Reading the interface between a minibinder and a bacterial C_GCAxxG_C_C family protein

The starting design is a 63-residue minibinder that rests its second and third helices against a bacterial C_GCAxxG_C_C family protein. All structures and outcomes here are model predictions, untested by experiment.

Target: MSNSNVDKIPKKEILLNEVYQLAFKYEQEHHCCSQCTVAALQEVFQIKSEELFSTSFALGGGLANTCGGTCGALAGGAMIISYFYGRRREEFFKGIPNKKANYLTKELYDRFIQEYGSSLCKDVQKKIFGCSFNFWDEKEKELFEASGGHIDKCPSVVAKTAQWTFKIIKEEMNKSKEKRKGYEDKQRTEN

Starting design: MTAKEYLKELKRAGESKKLIEILEELYALFLKQNPDPSEESEREFLERLKEAVKRYKKKEKKK

A model of the two together, with the target as the first chain:
Amino acid sequence: MSNSNVDKIPKKEILLNEVYQLAFKYEQEHHCCSQCTVAALQEVFQIKSEELFSTSFALGGGLANTCGGTCGALAGGAMIISYFYGRRREEFFKGIPNKKANYLTKELYDRFIQEYGSSLCKDVQKKIFGCSFNFWDEKEKELFEASGGHIDKCPSVVAKTAQWTFKIIKEEMNKSKEKRKGYEDKQRTEN
Amino acid sequence: MTAKEYLKELKRAGESKKLIEILEELYALFLKQNPDPSEESEREFLERLKEAVKRYKKKEKKK
Repeated sequence: MSNSNVDKIPKKEILLNEVYQLAFKYEQEHHCCSQCTVAALQEVFQIKSEELFSTSFALGGGLANTCGGTCGALAGGAMIISYFYGRRREEFFKGIPNKKANYLTKELYDRFIQEYGSSLCKDVQKKIFGCSFNFWDEKEKELFEASGGHIDKCPSVVAKTAQWTFKIIKEEMNKSKEKRKGYEDKQRTEN
Repeated sequence: MTAKEYLKELKRAGESKKLIEILEELYALFLKQNPDPSEESEREFLERLKEAVKRYKKKEKKK
């Protein structure tokens, strides 16, 4: 029997594809870019936090569907990075600085800007639809759907953002692992 | 080719009244937000109107 190489696909590639598919599907079916991004990342990182999930909701639609704030997908990615690397309560009260979460979130931000030209929901919409929609207006919601809003347009934004977030976090985890291993090897050979 | 010309062709071809209304409203929204659009911007938006037509026709086949 021929040996299958499918069983040797790295777990990172499997989860990267999974997070894309989950985020895309969740946005198609449930809407709310911020919550769908968080939900997909929670699944692949096995994060069990209802508070993290529910607190992402009002960031959707550029903050409360106004489209004037940060894209919900980007906001959701920032929430997950903060979950792993954000300032803890003890650090907050002691005034201990925390730079890692902002460095990693800036990486996500820069990649998002490279793709969409702006972090603002209305500007992202202008790039992918040619115009932005007032989600508080029922007619404009109908036009959003007719333009493929929840068929492929927003699902693509959410899925790509979730993947970039996943990759950034996994690469940071791997850097810590490789740095520790390199230090251990160096100590063995120097003395 | 302009969005007005494209819409005129769809009307002449006997396309659904609902589809034409949606596309006209989309174009009106685009122009409201992009007064005096560049030729490139107009061309990009025309492609989005064509995408909307494809989505509408695909949805109608499933009925």

Below, residues numbered above 100 belong to the target and the rest to the binder. From helix 2, Leu26 and Leu29 meet a hydrophobic patch around Phe133, Gln33 hydrogen-bonds to Ser132, and Lys18 and Glu25 form salt bridges. From helix 3, Arg48 lies against Phe129, Glu51 pairs with Lys153, and Arg55 pairs with Asp152. Each candidate makes swaps in the best design so far, called the incumbent, and only a better candidate replaces it.

Problem: On helix 2, Lys18 pairs with Glu142, Glu25 contacts Lys139 and Leu143, Leu26 sits against Phe133 and Leu143, and Phe30 grazes Gly130 and Cys131. What does p.Lys18Arg/p.Glu25Asn/p.Leu26Val/p.Phe30Ser do?

Solution: The calculation strongly disfavors it. Ser30 gains a hydrogen bond to the Gly130 backbone, but the salt bridges at 18 and 25 vanish and Val26 leaves Phe133 and Leu143. These losses may share the blame.

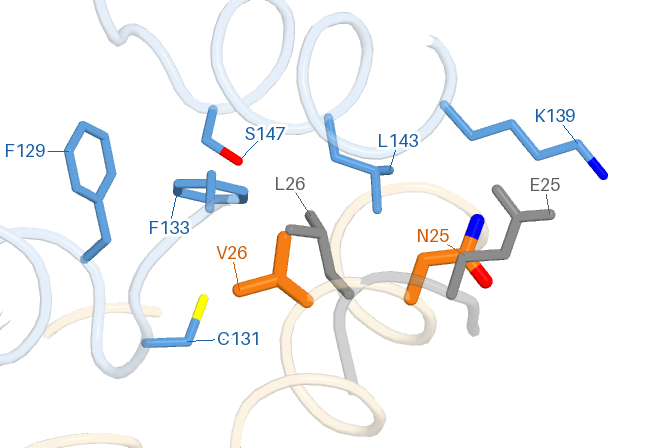
The swaps p.Leu26Val/p.Glu25Asn near Phe133, Lys139 and Leu143, with old side chains gray, new ones orange and target residues blue. Here and below, any dashes link polar atoms that lie close in one sampled model; the description keeps to bonds found in a majority of the models.

Problem: Leu29 contacts Cys131, Phe133 and Glu140, while Phe30 brushes Gly130. On helix 3, Arg48 hydrogen-bonds to the Lys127 and Ile128 backbone, and Lys54 has no lasting target contact. How does p.Leu29Arg/p.Phe30Tyr/p.Arg48His/p.Lys54Glu fare?

Solution: The predicted effect is strongly negative. Yet Arg29 adds a salt bridge to Glu140, Tyr30 leans on Gly130, and His48 keeps the backbone bonds. The contacts do not explain the result.

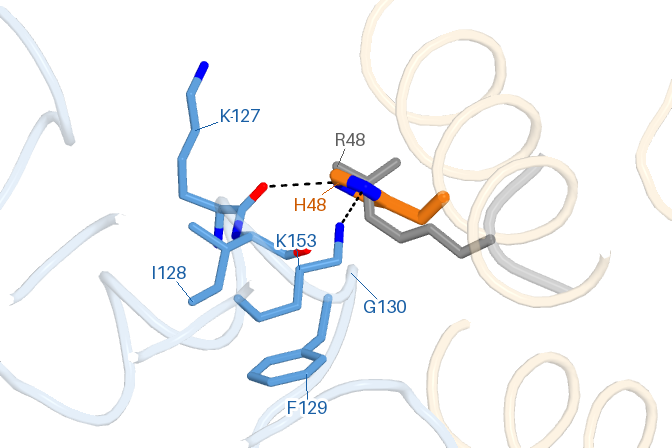
The swap p.Arg48His beside target Lys127, Ile128, Phe129 and Lys153.

Problem: Val53, on helix 3, makes no regular contact with the target. What follows from p.Val53Ala?

Solution: It is predicted to stabilize the complex, and this candidate becomes the incumbent. Ala53 also stays off the target, so the reason may be internal, perhaps alanine's greater preference for helices.

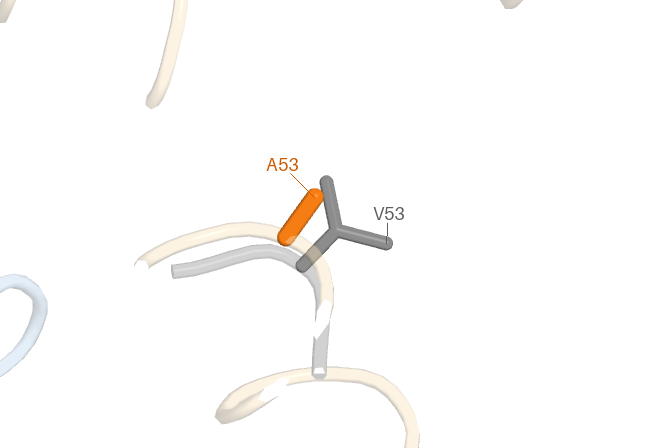
The swap p.Val53Ala, with no target residue near enough to draw.

Problem: Phe30 only skims the target loop at Gly130 and Cys131. What happens with the polar swap p.Phe30Asn?

Solution: It is disfavored by the calculation. Asn30 hydrogen-bonds to the Gly130 backbone, but that apparently does not repay the loss of the ring, which may support the binder's own packing.

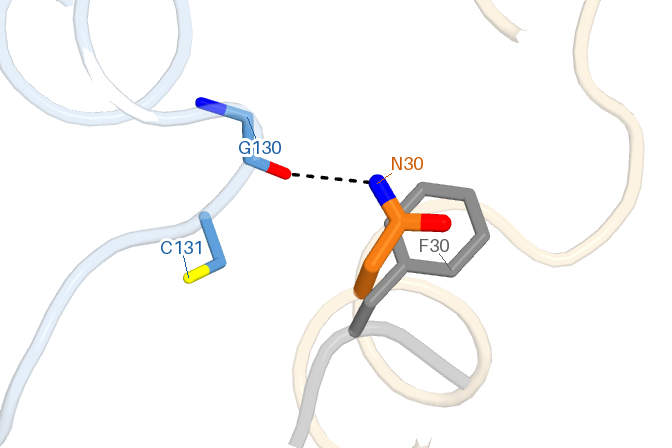
The swap p.Phe30Asn beside target Gly130 and Cys131.

Problem: On helix 2, Ile22 grazes Leu143 and Ala146, Glu25 lies against Lys139 and Leu143, and Gln33 bonds to Ser132. Arg48 sits near the like-charged Lys153. How does p.Ile22Val/p.Glu25Asp/p.Gln33Val/p.Arg48Glu compare?

Solution: It is predicted to diminish binding. Asp25 pairs with Lys139 and Glu48 with Lys153, but Glu51 loses its own bridge to Lys153. Val33 gives up Ser132 for Lys126, and the backbone bonds from position 48 disappear. The gains seem not to cover the losses.

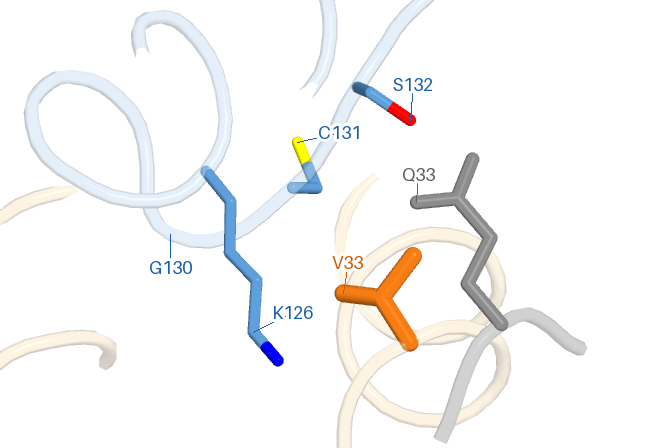
The swap p.Gln33Val among target Lys126, Cys131 and Ser132.

Problem: Leu26 nestles against Phe133 and Leu143. What does shortening it through p.Leu26Ala do?

Solution: It is predicted to destabilize the complex greatly. Ala26 hardly reaches Leu143 and misses Phe133, while Arg55 loses its packing against Ser147. This single swap suggests that the patch needs leucine's hydrophobic volume.

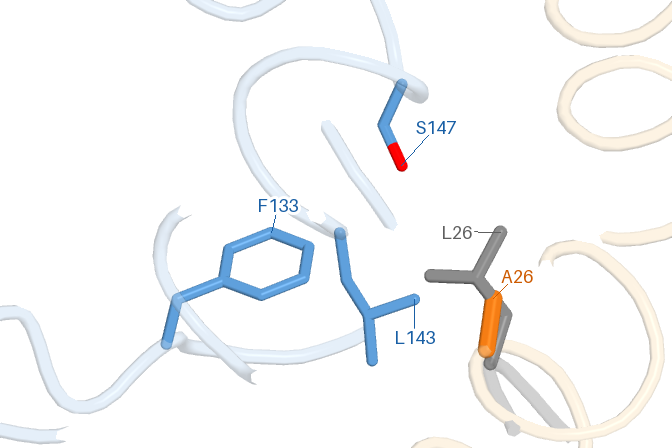
The swap p.Leu26Ala facing target Phe133, Leu143 and Ser147.

Problem: Glu25, Leu26 and Leu29 cover the surface around Phe133 and Leu143, and Arg48 lies on Phe129. What comes of p.Glu25Asp/p.Leu26Trp/p.Leu29His/p.Arg48Trp?

Solution: The calculation disfavors it heavily. His29 keeps leucine's partners, but Asp25 leaves Lys139, Trp26 turns to Phe129 and Ser147, and Trp48 makes no backbone hydrogen bonds. The Glu51 salt bridge also breaks. The large rings may disturb how the helices sit.

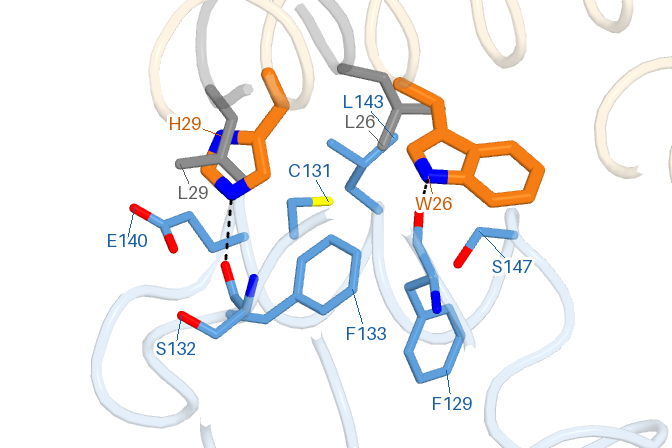
The swaps p.Leu29His/p.Leu26Trp near target Phe129, Phe133, Glu140 and Leu143.

Problem: Phe45, on helix 3, rests on Gly130. How does the larger ring of p.Phe45Trp fare?

Solution: The predicted effect is roughly neutral, and the incumbent stays. Trp45 has no lasting target contact, but Phe30 settles onto Gly130 and Glu21 pairs with Lys139, which may compensate.

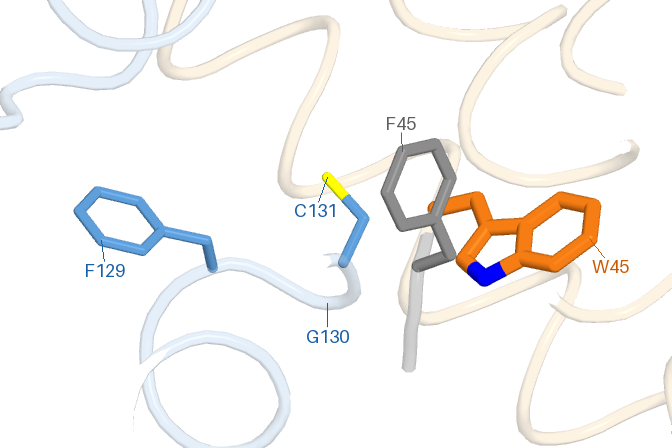
The swap p.Phe45Trp by target Phe129, Gly130 and Cys131.

Problem: Leu26 contacts Phe133 and Leu143, Gln33 bonds to Ser132, Phe45 touches Gly130, and Arg48 meets Phe129. What does p.Leu26Gln/p.Gln33Ser/p.Phe45His/p.Arg48Val bring?

Solution: It is strongly disfavored by the calculation. The binder cannot be placed reliably, so no new contacts can be read. A polar side chain at 26 is one plausible cause among several.

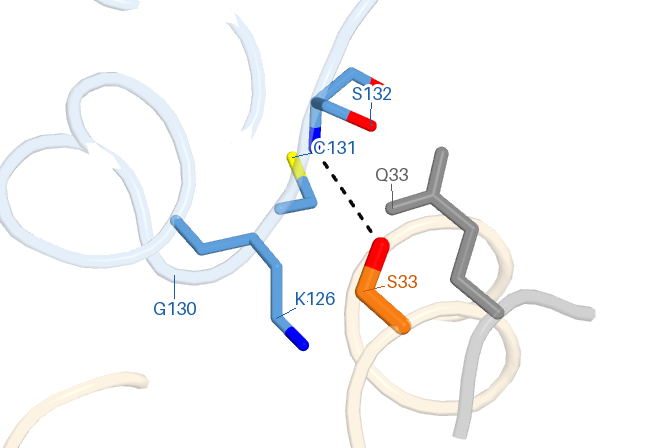
The swap p.Gln33Ser with target Lys126, Cys131 and Ser132.

Problem: Leu26 and Leu29 share Phe133, Phe30 brushes Gly130, and Arg55 engages Ser147, Gly148 and Asp152. What is the effect of p.Leu26Arg/p.Leu29Ile/p.Phe30Asn/p.Arg55Pro?

Solution: It is predicted to diminish binding sharply. Arg26 spreads across the patch, Ile29 keeps leucine's partners and Asn30 bonds to Gly130, but Pro55 loses the target and Glu51 its salt bridge. Burying a charge and putting proline in a helix are both likely costs.

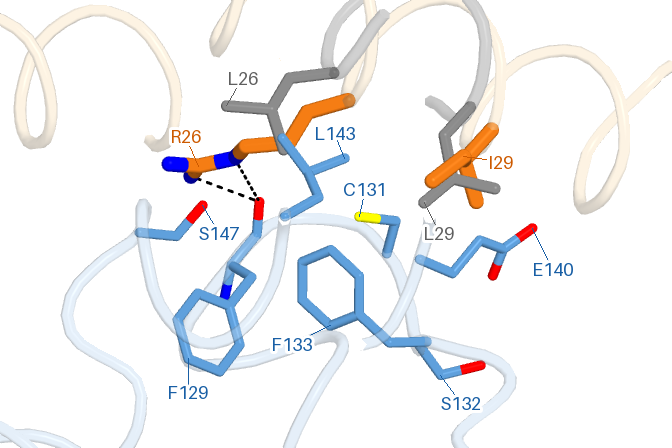
The swaps p.Leu29Ile/p.Leu26Arg near target Phe129, Phe133, Glu140 and Leu143.

Problem: Arg48 lies on Phe129 and bonds to the Lys127 and Ile128 backbone. What does p.Arg48Trp do alone?

Solution: The predicted effect is large and negative. Trp48 keeps Phe129 and Ile128 but loses Lys127, and Arg55 lets go of Ser147. That more distant loss suggests the bulky ring shifts helix 3.

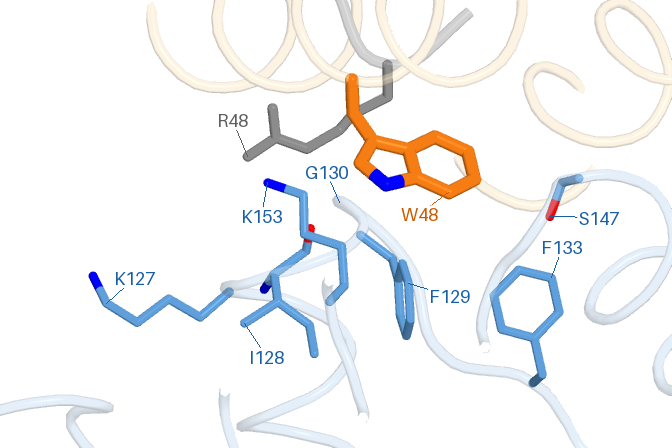
The swap p.Arg48Trp among target Lys127, Ile128, Phe129 and Ser147.

Problem: Glu25 contacts Lys139 and Leu143, Phe30 grazes Gly130, Gln33 bonds to Ser132, and Arg55 pairs with Asp152. How does p.Glu25Arg/p.Phe30Gln/p.Gln33Ile/p.Arg55Ser perform?

Solution: The calculation strongly disfavors it and finds no dependable arrangement. Isoleucine cannot make glutamine's side-chain hydrogen bonds, and serine cannot form a salt bridge, so both helices may lose anchors.

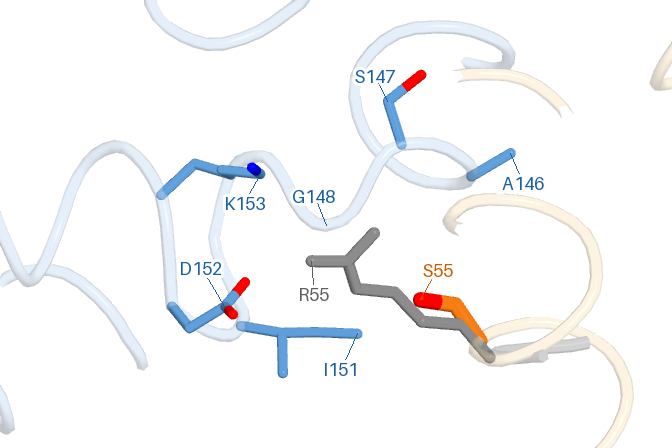
The swap p.Arg55Ser, laid onto the earlier design's pose, near target Ser147, Gly148 and Asp152.

Problem: Ala52, on helix 3, lightly touches Ala146. What happens with p.Ala52Lys?

Solution: It is predicted to destabilize the complex severely. Lys52 presses against Ser147, while Arg55 loses its packing with Ser147 and Gly148. The long, charged side chain probably crowds its like-charged neighbor.

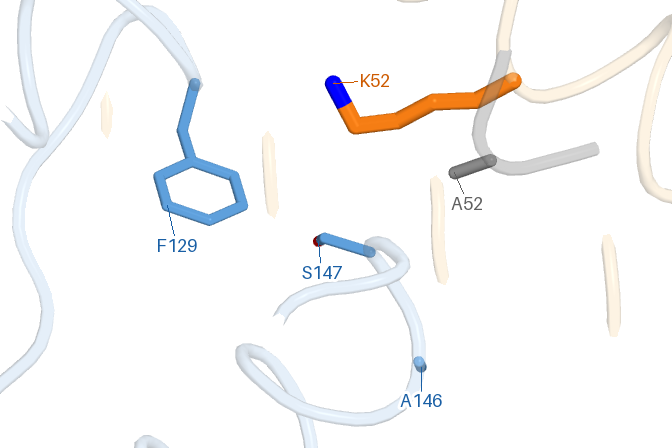
The swap p.Ala52Lys beside target Phe129, Ala146 and Ser147.

Problem: Glu25 touches Lys139 and Leu143, Arg48 holds Lys127 through Phe129, Ala52 grazes Ala146, and Arg55 engages Ser147, Gly148 and Asp152. What results from p.Glu25Arg/p.Arg48His/p.Ala52Thr/p.Arg55Lys?

Solution: It is predicted to boost binding, and all four swaps enter the incumbent. Arg25 keeps Leu143, Thr52 fits against Ser147, and Lys55 retains the Ser147 backbone bond and Asp152 salt bridge. His48 keeps Phe129 without the backbone bonds, so those are evidently dispensable here. Less repulsion from Lys153 and a modest filling at 52 may help, but no swap can be credited separately.

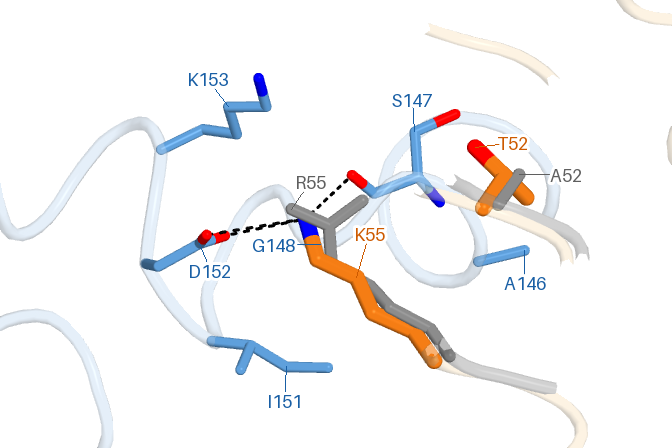
The swaps p.Arg55Lys/p.Ala52Thr near target Ser147, Gly148 and Asp152.

Problem: Phe30 still just brushes Gly130 and Cys131. How does the smaller hydrophobic side chain of p.Phe30Val fare?

Solution: The predicted effect is negative. Val30 contacts Cys131, but Phe45 comes off Gly130. As with asparagine, removing the ring may loosen the packing between the binder's helices.

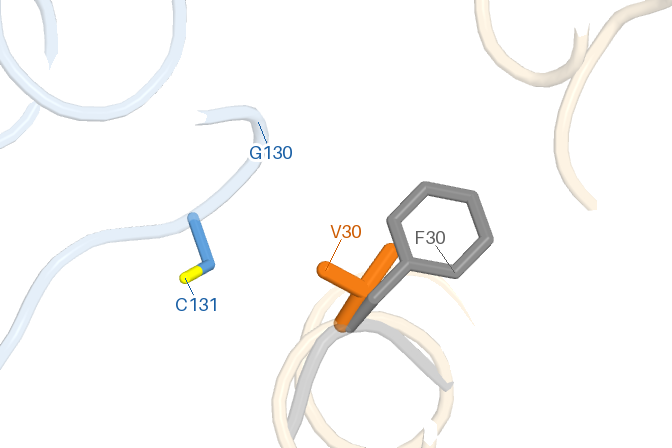
The swap p.Phe30Val next to target Gly130 and Cys131.

Problem: Asp36 lies in a binder loop with no persistent target contact. What does removing its charge through p.Asp36Asn do?

Solution: The calculation is essentially indifferent, so Asp36 stays. Asn36 is likewise free of the target, and although Glu51 now lies near the like-charged Asp152, this seems to matter little.

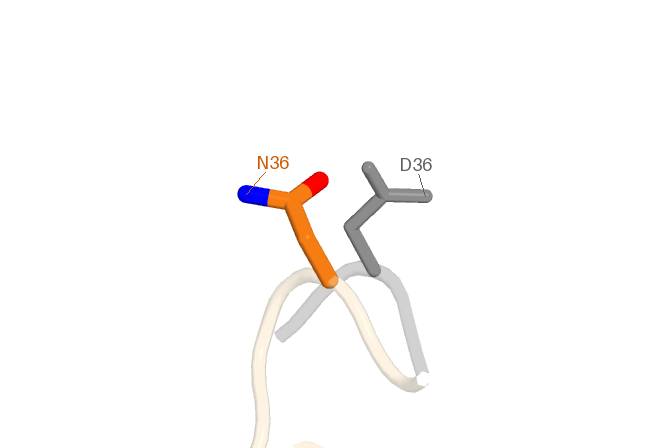
The swap p.Asp36Asn, with no target residue within drawing range.

Problem: Arg25 touches Leu143, Leu26 meets Phe133 and Leu143, His48 lies on Phe129, and Thr52 on Ser147. What follows from p.Arg25Glu/p.Leu26Phe/p.His48Phe/p.Thr52Leu?

Solution: It is predicted to diminish binding greatly, and the binder's placement is too uncertain to interpret. Larger side chains at 26, 48 and 52 may together overfill the interface.

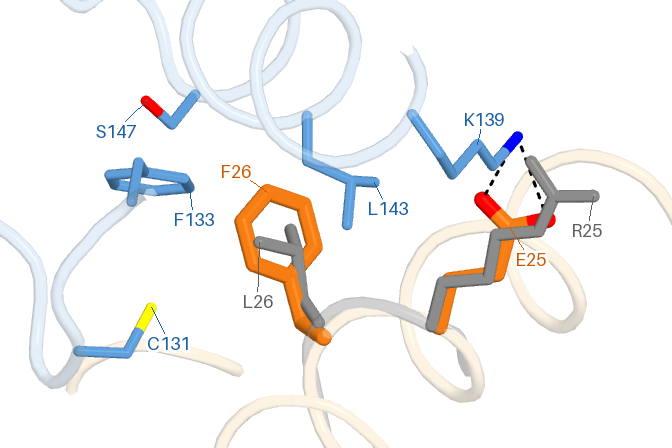
The swaps p.Leu26Phe/p.Arg25Glu with target Phe133, Lys139 and Leu143.

Problem: Leu46, on helix 3, has no sustained contact with the target. How does p.Leu46Ala compare?

Solution: It is favored by the calculation and carried forward. Ala46 also stays clear of the target, and Ile22 loses its contact with Ala146. Nothing in the contacts accounts for the gain.

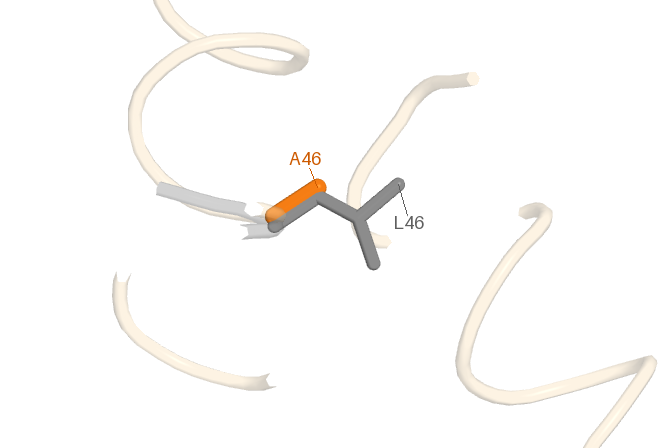
The swap p.Leu46Ala, with no target residue close enough to show.

This last incumbent is the best design overall. It carries p.Glu25Arg/p.Leu46Ala/p.Arg48His/p.Ala52Thr/p.Val53Ala/p.Arg55Lys, its interface is modelled with confidence, and the calculation strongly favors it over the start.

Final design: MTAKEYLKELKRAGESKKLIEILERLYALFLKQNPDPSEESEREFAEHLKETAKKYKKKEKKK

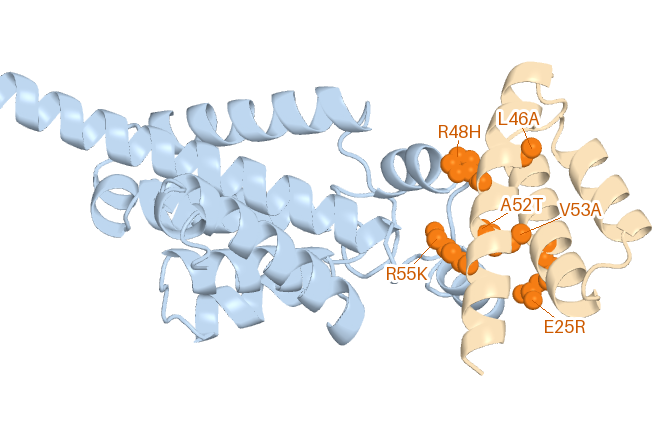
The whole final complex, with the target pale blue, the binder pale orange and side chains that differ from the start as orange spheres.

On binder helix 2, the predictions favor leucine at 26 against target Phe133 and Leu143. Alanine alone is very costly there, and every other replacement belongs to a strongly disfavored candidate. Leu29 on Phe133 and Glu140, and Gln33 bonding to Ser132, also carry the interface, though neither is swapped alone. Phe30 is preferred despite its light contact. In the final model, Arg25 lies on Leu143, pairs with Glu142 and bonds to the Lys139 backbone.

On helix 3, the favored combination puts Phe45 on Gly130 and Cys131, histidine at 48 on Phe129, and a compact threonine at 52 on Ser147. An acidic side chain at 51 meets Lys153, and a basic one at 55 meets Asp152. Away from the interface, alanine is favored at 46 and 53. The predictions argue against tryptophan at 48, lysine at 52, and trading established hydrophobic packing for an extra hydrogen bond.